The target is an ArsR family transcriptional regulator from Halobacteria.

Target sequence: MHQLDERILEHLADDGWASPGTMSRHFRFTASEDRIEERCEELRDAGLLAPIYRGASMYELTTLGYLYLAGELDADSLPRRTVG

Starting antibody Fv, numbered sequentially along each chain: VH: EVQLVESGGGLVQPGGSLRLSCAASGFYFKIINMNWVRQAPGKGLEWVGEIKNKRNSYTTHYAESVKGRFTISRDDSKNSLYLQMNSLKTEDTAVYYCARDYIGFYNFRLINLGLNPWGQGTTVTVSS VL: DIVMTQTPLSLSVTPGQPASISCKSSQSLVDSDGFNNLNWVLQKPGQSPQRLIYEASNRDSGVPDRFSGSGSGTDFTLKISRVEAEDVGVYYCMQYLSHPTFGQGTKLEIK

Backbone model:
């Protein structure tokens, strides 16, 4: 879990839906759109966020993502992305 | 790990004032509603009041026994909850706990599952 | 305010024997989703309160299965199938359908 990962999850908890593009332009972030997209893909594969619908560029926080922010999950026990 | 730590308790005379703090760690404080609960010596638990999260406009509610004398506030940037106690009475003598709302999910909505965890408490003694 | 009434207020139990605590509310604790909004909370000697059970019957992680909660509406029960020494303390029921209110507490002691 990177610091950027936690900022992404917190942003989604605050604002609901966001894309890597909108996050990269937000004053909260100094990371590039490409970097944020990379982290979003890892967080999606771990089950902490999901596209708002299949193929969407916007993400939302999942139940698991919310439980992580509430301090109810250990980052070491999160699923990892599989190839595909 | 989720932790709540109260501080600021002490001995104060009737009519005096005291400010309690609760430091939170291990979770995103901004999204969580917070509560104060007290316990007089040898007595049971009594809810004092709550403050809602930012999404719910920081709305506060108080037990009738403290309304108008106590004020709850929070500073999300400091992960801190506060209880300002004015016009203290001897019956306000108690251990004061902070406790957070425990949030679950049902049918894609946030639901309330009560209070968890509780802090360790800070003791307030109002005595001449 | 929703009034919570516990019985008994004190309970002395021989180790290995069962214990049962009743909690009654002045109105139904069932929410719009059909869940009972009741916690059972234990305060061990010298410690802060700790939640044991939420929604009347769901044990928190780490709570031994000798603890069970039951009941619905206005009548609730906490049972301990075989009391152990570490179970001593004061047990409270708490409703959270509205702002929290607590039963008077039931002190459990080892005989």

Every structure and every effect on binding described here is computed by a model, not measured.

The first design makes the change Y28N in VH, and predicted binding is greatly reduced relative to the starting Fv, which serves as the template. VH Y28, in CDR-H1, lies against target E10, D14 and L69, hydrogen-bonds to D14, and pairs its backbone with that of L69. With asparagine, the model finds no reliable arrangement of the complex. The short amide probably cannot cover the surface that the ring spans.

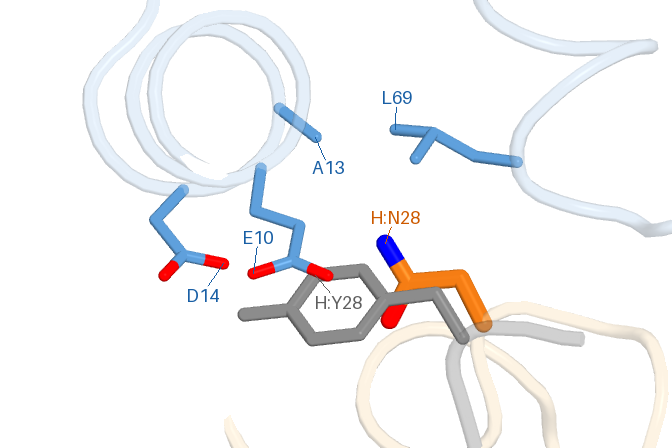
VH Y28N overlaid on the template's pose near target E10, A13, D14 and L69, with the old side chain gray, the new one orange and target residues blue. Dashes in these pictures mark polar contacts in a single prediction; the text counts only contacts that most of the models share.

Combining VH Y28A with VH I103Y sends computed binding sharply down. Alanine removes the ring and hydroxyl at position 28, while tyrosine enlarges a CDR-H3 residue that only grazes target Y66 and E72. The new contacts are uncertain, and either change could be responsible.

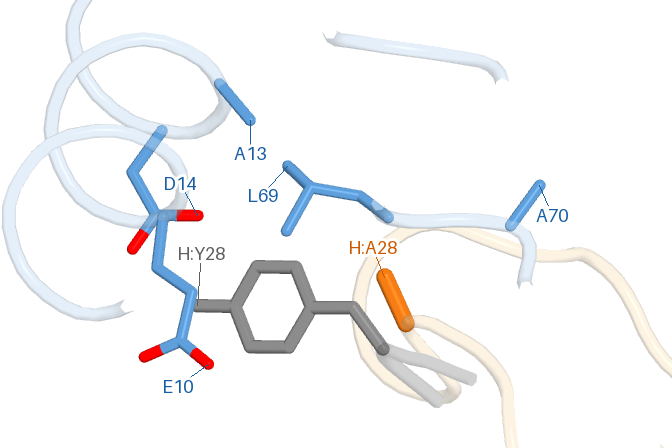
VH Y28A overlaid on the template's pose, with target E10, A13, D14, L69 and A70.

A design with VH Y28P and VH F105L is much less likely to bind, by the model. Proline has neither an aromatic ring nor a backbone NH, so it may disturb the backbone pairing with target L69 as well as the side-chain contacts. In CDR-H3, leucine replaces a ring that rests on target T63. No dependable pose emerges, and the two effects cannot be separated.

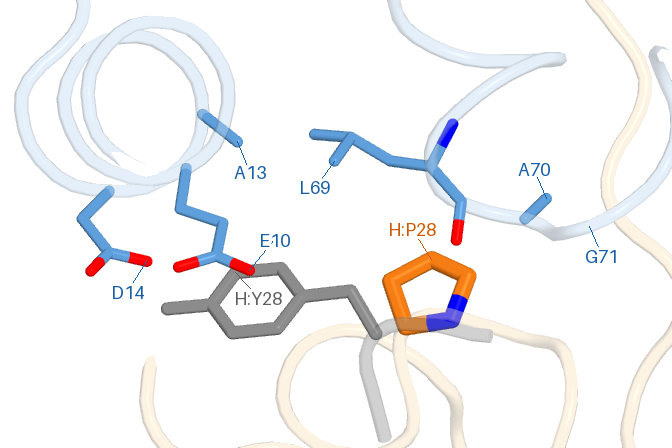
VH Y28P superimposed on the template, near target E10, D14, L69 and A70.

With VH F27V, predicted binding is reduced. This CDR-H1 phenylalanine sits against target A70, whose small side chain leaves room for a large partner. Valine is also hydrophobic but may be too short to reach it, although the modelled complex is too uncertain to confirm this.

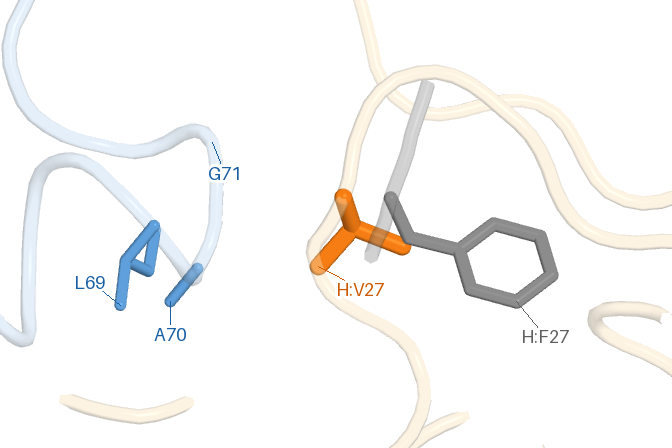
VH F27V beside target L69, A70 and G71.

The next design carries VH I31R, and computed binding drops steeply. VH I31, also in CDR-H1, makes a nonpolar contact with target L69. Arginine might seem attractive with target E10 and D14 nearby, but the model cannot place this design with confidence. A long, charged side chain is probably a poor partner for the leucine.

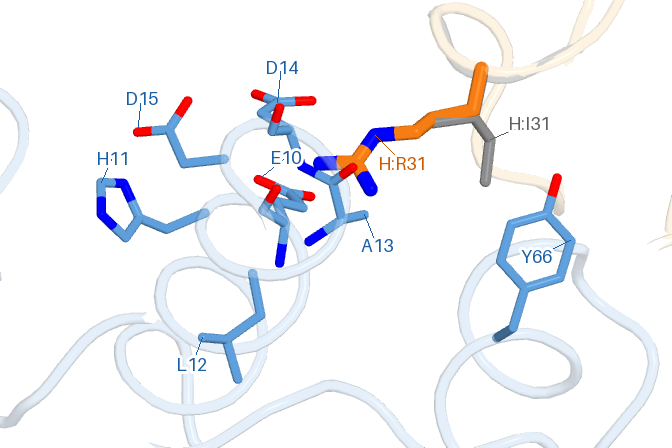
VH I31R overlaid on the template's pose, with target E10 through D15 and Y66.

VH I31V together with VH F105Y greatly reduces predicted binding. Valine takes one carbon from the side chain touching target L69, and tyrosine adds a hydroxyl to the ring on target T63. Both changes are conservative, and without a trustworthy pose the contacts do not explain so large a loss.

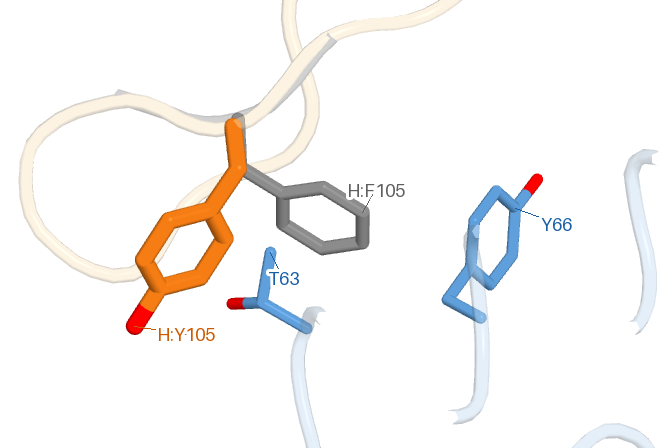
VH F105Y superimposed on the template, beside target T63 and Y66.

The change VH Y28H makes the Fv far less likely to bind, by the model. Histidine keeps a ring and can form hydrogen bonds, but it is smaller and more polar than tyrosine. Its placement is unresolved; it plausibly cannot both cover target E10 and L69 and reach D14.

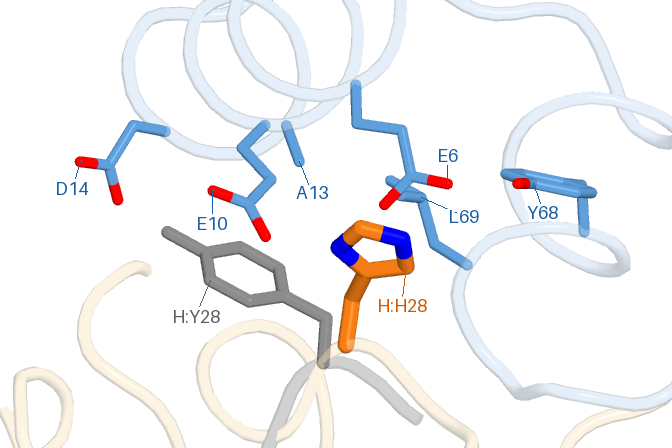
VH Y28H among target E6, E10, A13, D14, Y68 and L69.

With VH Y102N, predicted binding is improved. In CDR-H3, the tyrosine leans against target E72, a loop residue, whereas asparagine forms a hydrogen bond to it. A compact hydrogen-bond donor seems to suit this acidic spot better than a bulky ring. This design becomes the template.

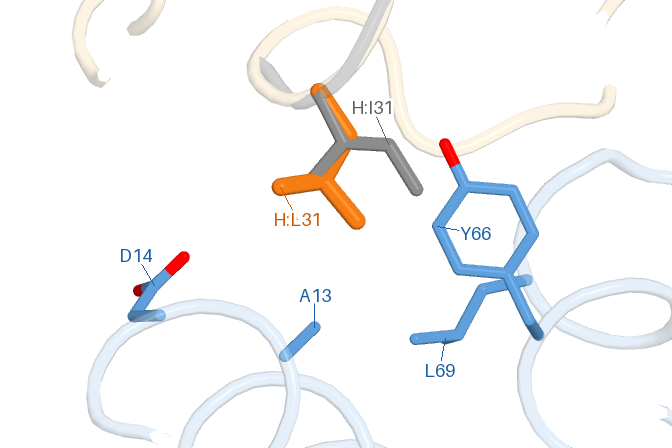
VH I31L, from the design described next, overlaid on the starting pose near target A13, D14, Y66 and L69.

That template change follows one further comparison against the starting Fv: VH I31L with VH R100L, for which computed binding goes far down. Leucine reshapes the side chain facing target L69, and replacing VH R100 in CDR-H3 removes the group that forms a salt bridge with target E72 and a hydrogen bond to the backbone of A70. Losing those bonds is a plausible cause, but the pose is unreliable and neither change is isolated. Only VH Y102N is carried forward.

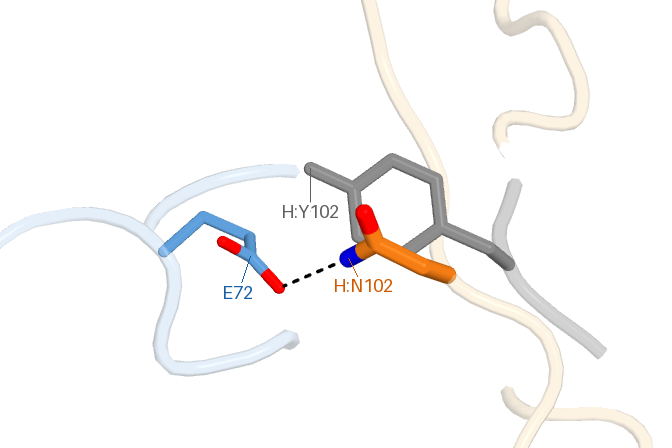
VH Y102N beside target E72.

On the new template, VH Y28F reduces predicted binding. Phenylalanine preserves the contacts with target E10, A13 and L69, along with the backbone pairing to L69. It loses both the packing against target D14 and the hydrogen bond to it. Since the two side chains differ only by a hydroxyl, this comparison suggests that the hydroxyl's interaction with D14 matters in its own right.

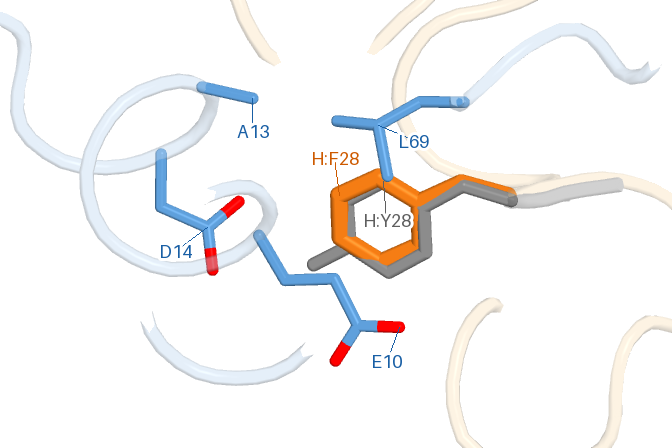
VH Y28F with target E10, A13, D14 and L69.

When VH G26K accompanies VH Y28F, computed binding goes down. The CDR-H1 glycine only brushes target G71, and the model gives no firm position for either new residue. The missing hydroxyl could account for the decline, and the added lysine does not make up for it.

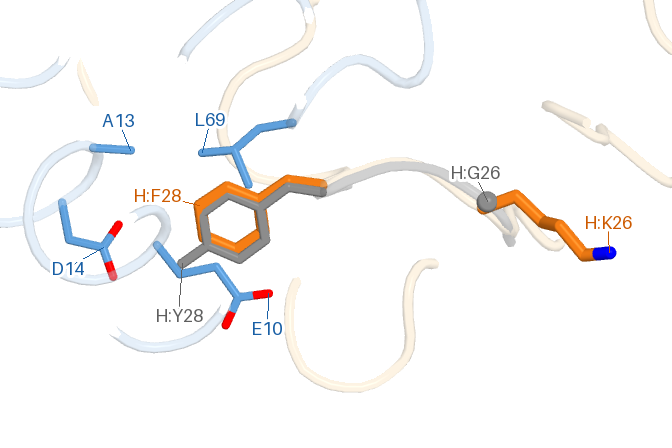
VH Y28F and G26K, shown with target E10, A13, D14 and L69.

Changing two CDR-H1 neighbors, VH I31N and VH I32T, leaves the design much less likely to bind, by the model. In the template, VH I31 presses on target L69 and VH I32 lightly meets target A70. The new contacts cannot be read reliably, but making both residues polar probably weakens the match to this nonpolar stretch of helix.

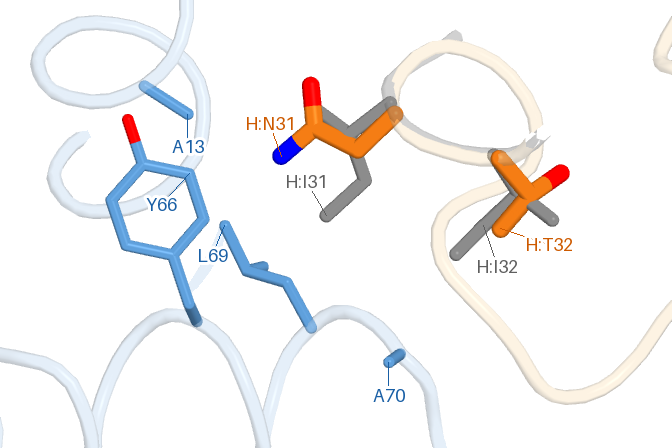
VH I31N and I32T overlaid on the template's pose, near target A13, Y66, L69 and A70.

The change VH D101P raises computed binding. This CDR-H3 aspartate has no consistent contact with the target, and proline only skims target E72, so the informative differences lie elsewhere. VH I31 gains a backbone hydrogen bond to target Y66. VH I103 gives up its contact with target A70, settles against E72 and gains a backbone hydrogen bond to it.

Proline restricts the backbone and may hold the loop in a shape that fits better. Removing a negative charge near an acidic target residue may also help. The design becomes the template, now carrying D101P and Y102N in VH.

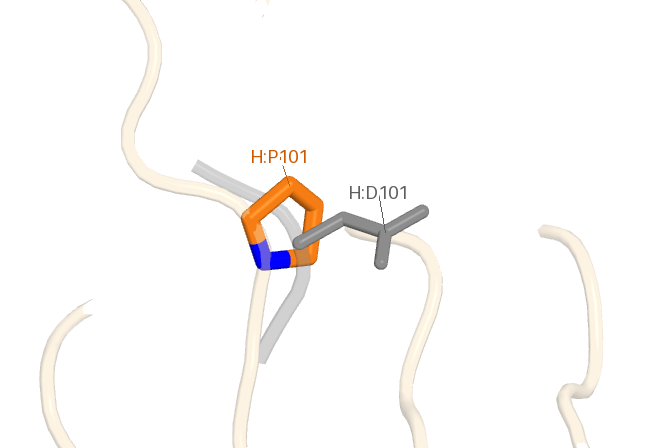
VH D101P, with no target residue close enough to be drawn.

With VH G26R, predicted binding is essentially unchanged. Arginine, like glycine, makes only glancing contact with target G71 and gains no salt bridge. The position appears to lie at the rim of the interface, where a large side chain fits but adds little. The template keeps its glycine.

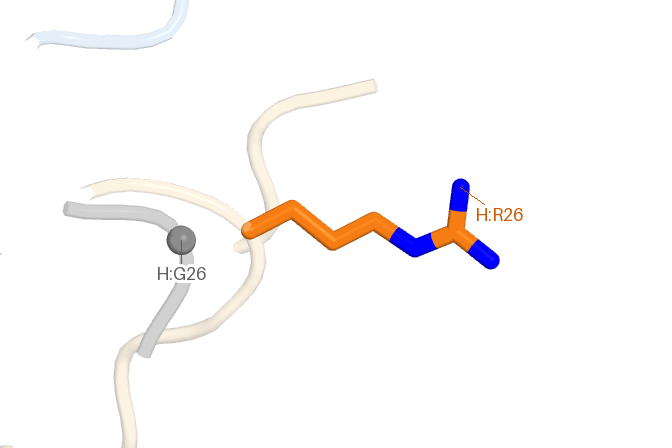
VH G26R, with no target residue near enough to show.

A design combining VH I103L and VH F105M is more likely to bind, by the model. Leucine retains the packing and backbone hydrogen bond with target E72, while contacting target Y66 in place of L67. Methionine stays on target T63 but lacks the contact with L67 that phenylalanine makes in the template. These differently shaped hydrophobic side chains may fit the helix more comfortably, though neither can be credited alone. Both enter the template.

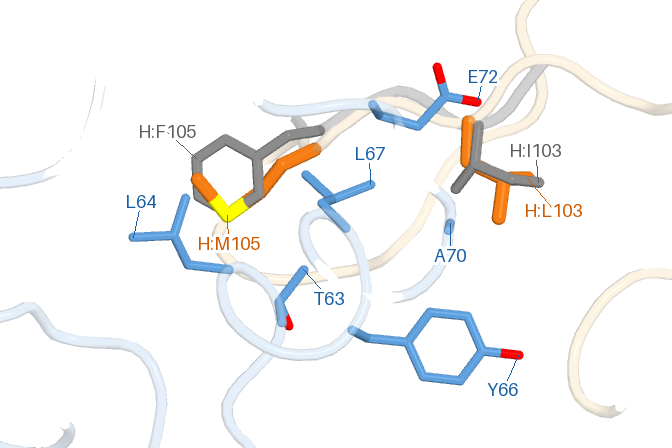
VH I103L and F105M with target T63, L64, Y66, L67, A70 and E72.

With VH L103Y, computed binding falls sharply. Leucine fits against target Y66 and E72, with a backbone hydrogen bond to the latter. The tyrosine design has no well-defined pose; its larger, rigid ring may crowd the site and displace the loop. Leucine stays.

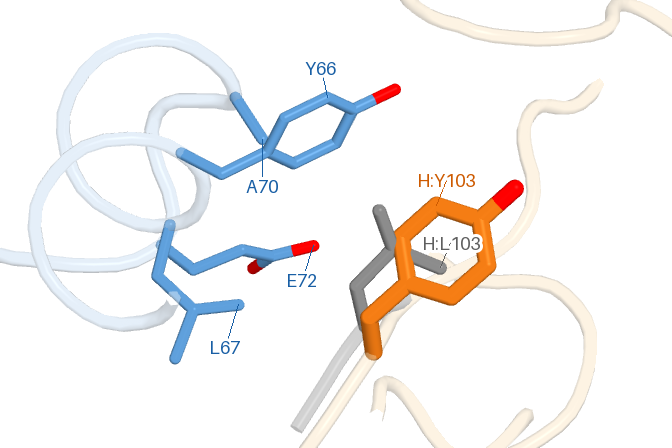
VH L103Y superimposed on the template, near target Y66, L67, A70 and E72.

The best design carries D101P, Y102N, I103L and F105M in VH, with VL unchanged. Its predicted binding is greatly improved over the start, and the model is confident of its interface.

Final sequences: VH: EVQLVESGGGLVQPGGSLRLSCAASGFYFKIINMNWVRQAPGKGLEWVGEIKNKRNSYTTHYAESVKGRFTISRDDSKNSLYLQMNSLKTEDTAVYYCARPNLGMYNFRLINLGLNPWGQGTTVTVSS VL: DIVMTQTPLSLSVTPGQPASISCKSSQSLVDSDGFNNLNWVLQKPGQSPQRLIYEASNRDSGVPDRFSGSGSGTDFTLKISRVEAEDVGVYYCMQYLSHPTFGQGTKLEIK

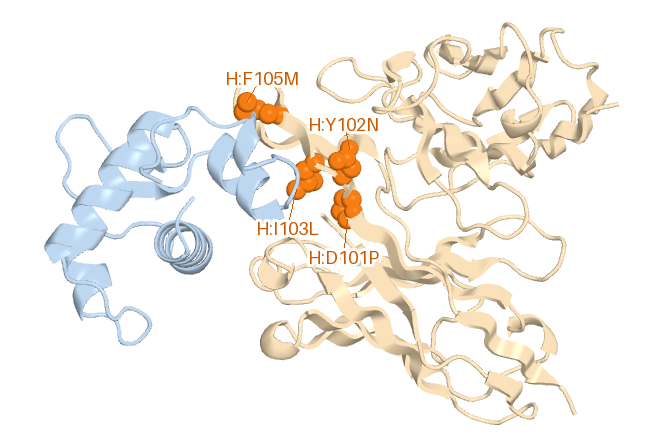
The whole final complex, with the target pale blue, the binder pale orange and side chains that differ from the start as orange spheres.

The predictions favor a binder that covers the target's helical surface from T63 to A70 with hydrophobic side chains and supplies polar partners for target D14 and E72. VH provides these contacts. In CDR-H1, the preference is for tyrosine at 28, with both ring and hydroxyl, a large hydrophobic residue at 27, and isoleucine at 31. VH K30 adds a salt bridge to target D14, and VH R55 in CDR-H2 bonds to the backbone of target A13, though neither is varied here.

In CDR-H3, the favored pattern is proline at 101, a small hydrogen-bond donor at 102, and leucine at 103 paired with methionine at 105. Around them, VH R100 keeps its salt bridge to target E72, and VH L110 covers target T63, Y66 and L67. The predictions argue against replacing VH Y28, shrinking VH F27, putting charged or polar residues at VH 31, or placing tyrosine at VH 103. Even on this acidic target, the added positive charges at VH 26 and 31 bring no predicted gain.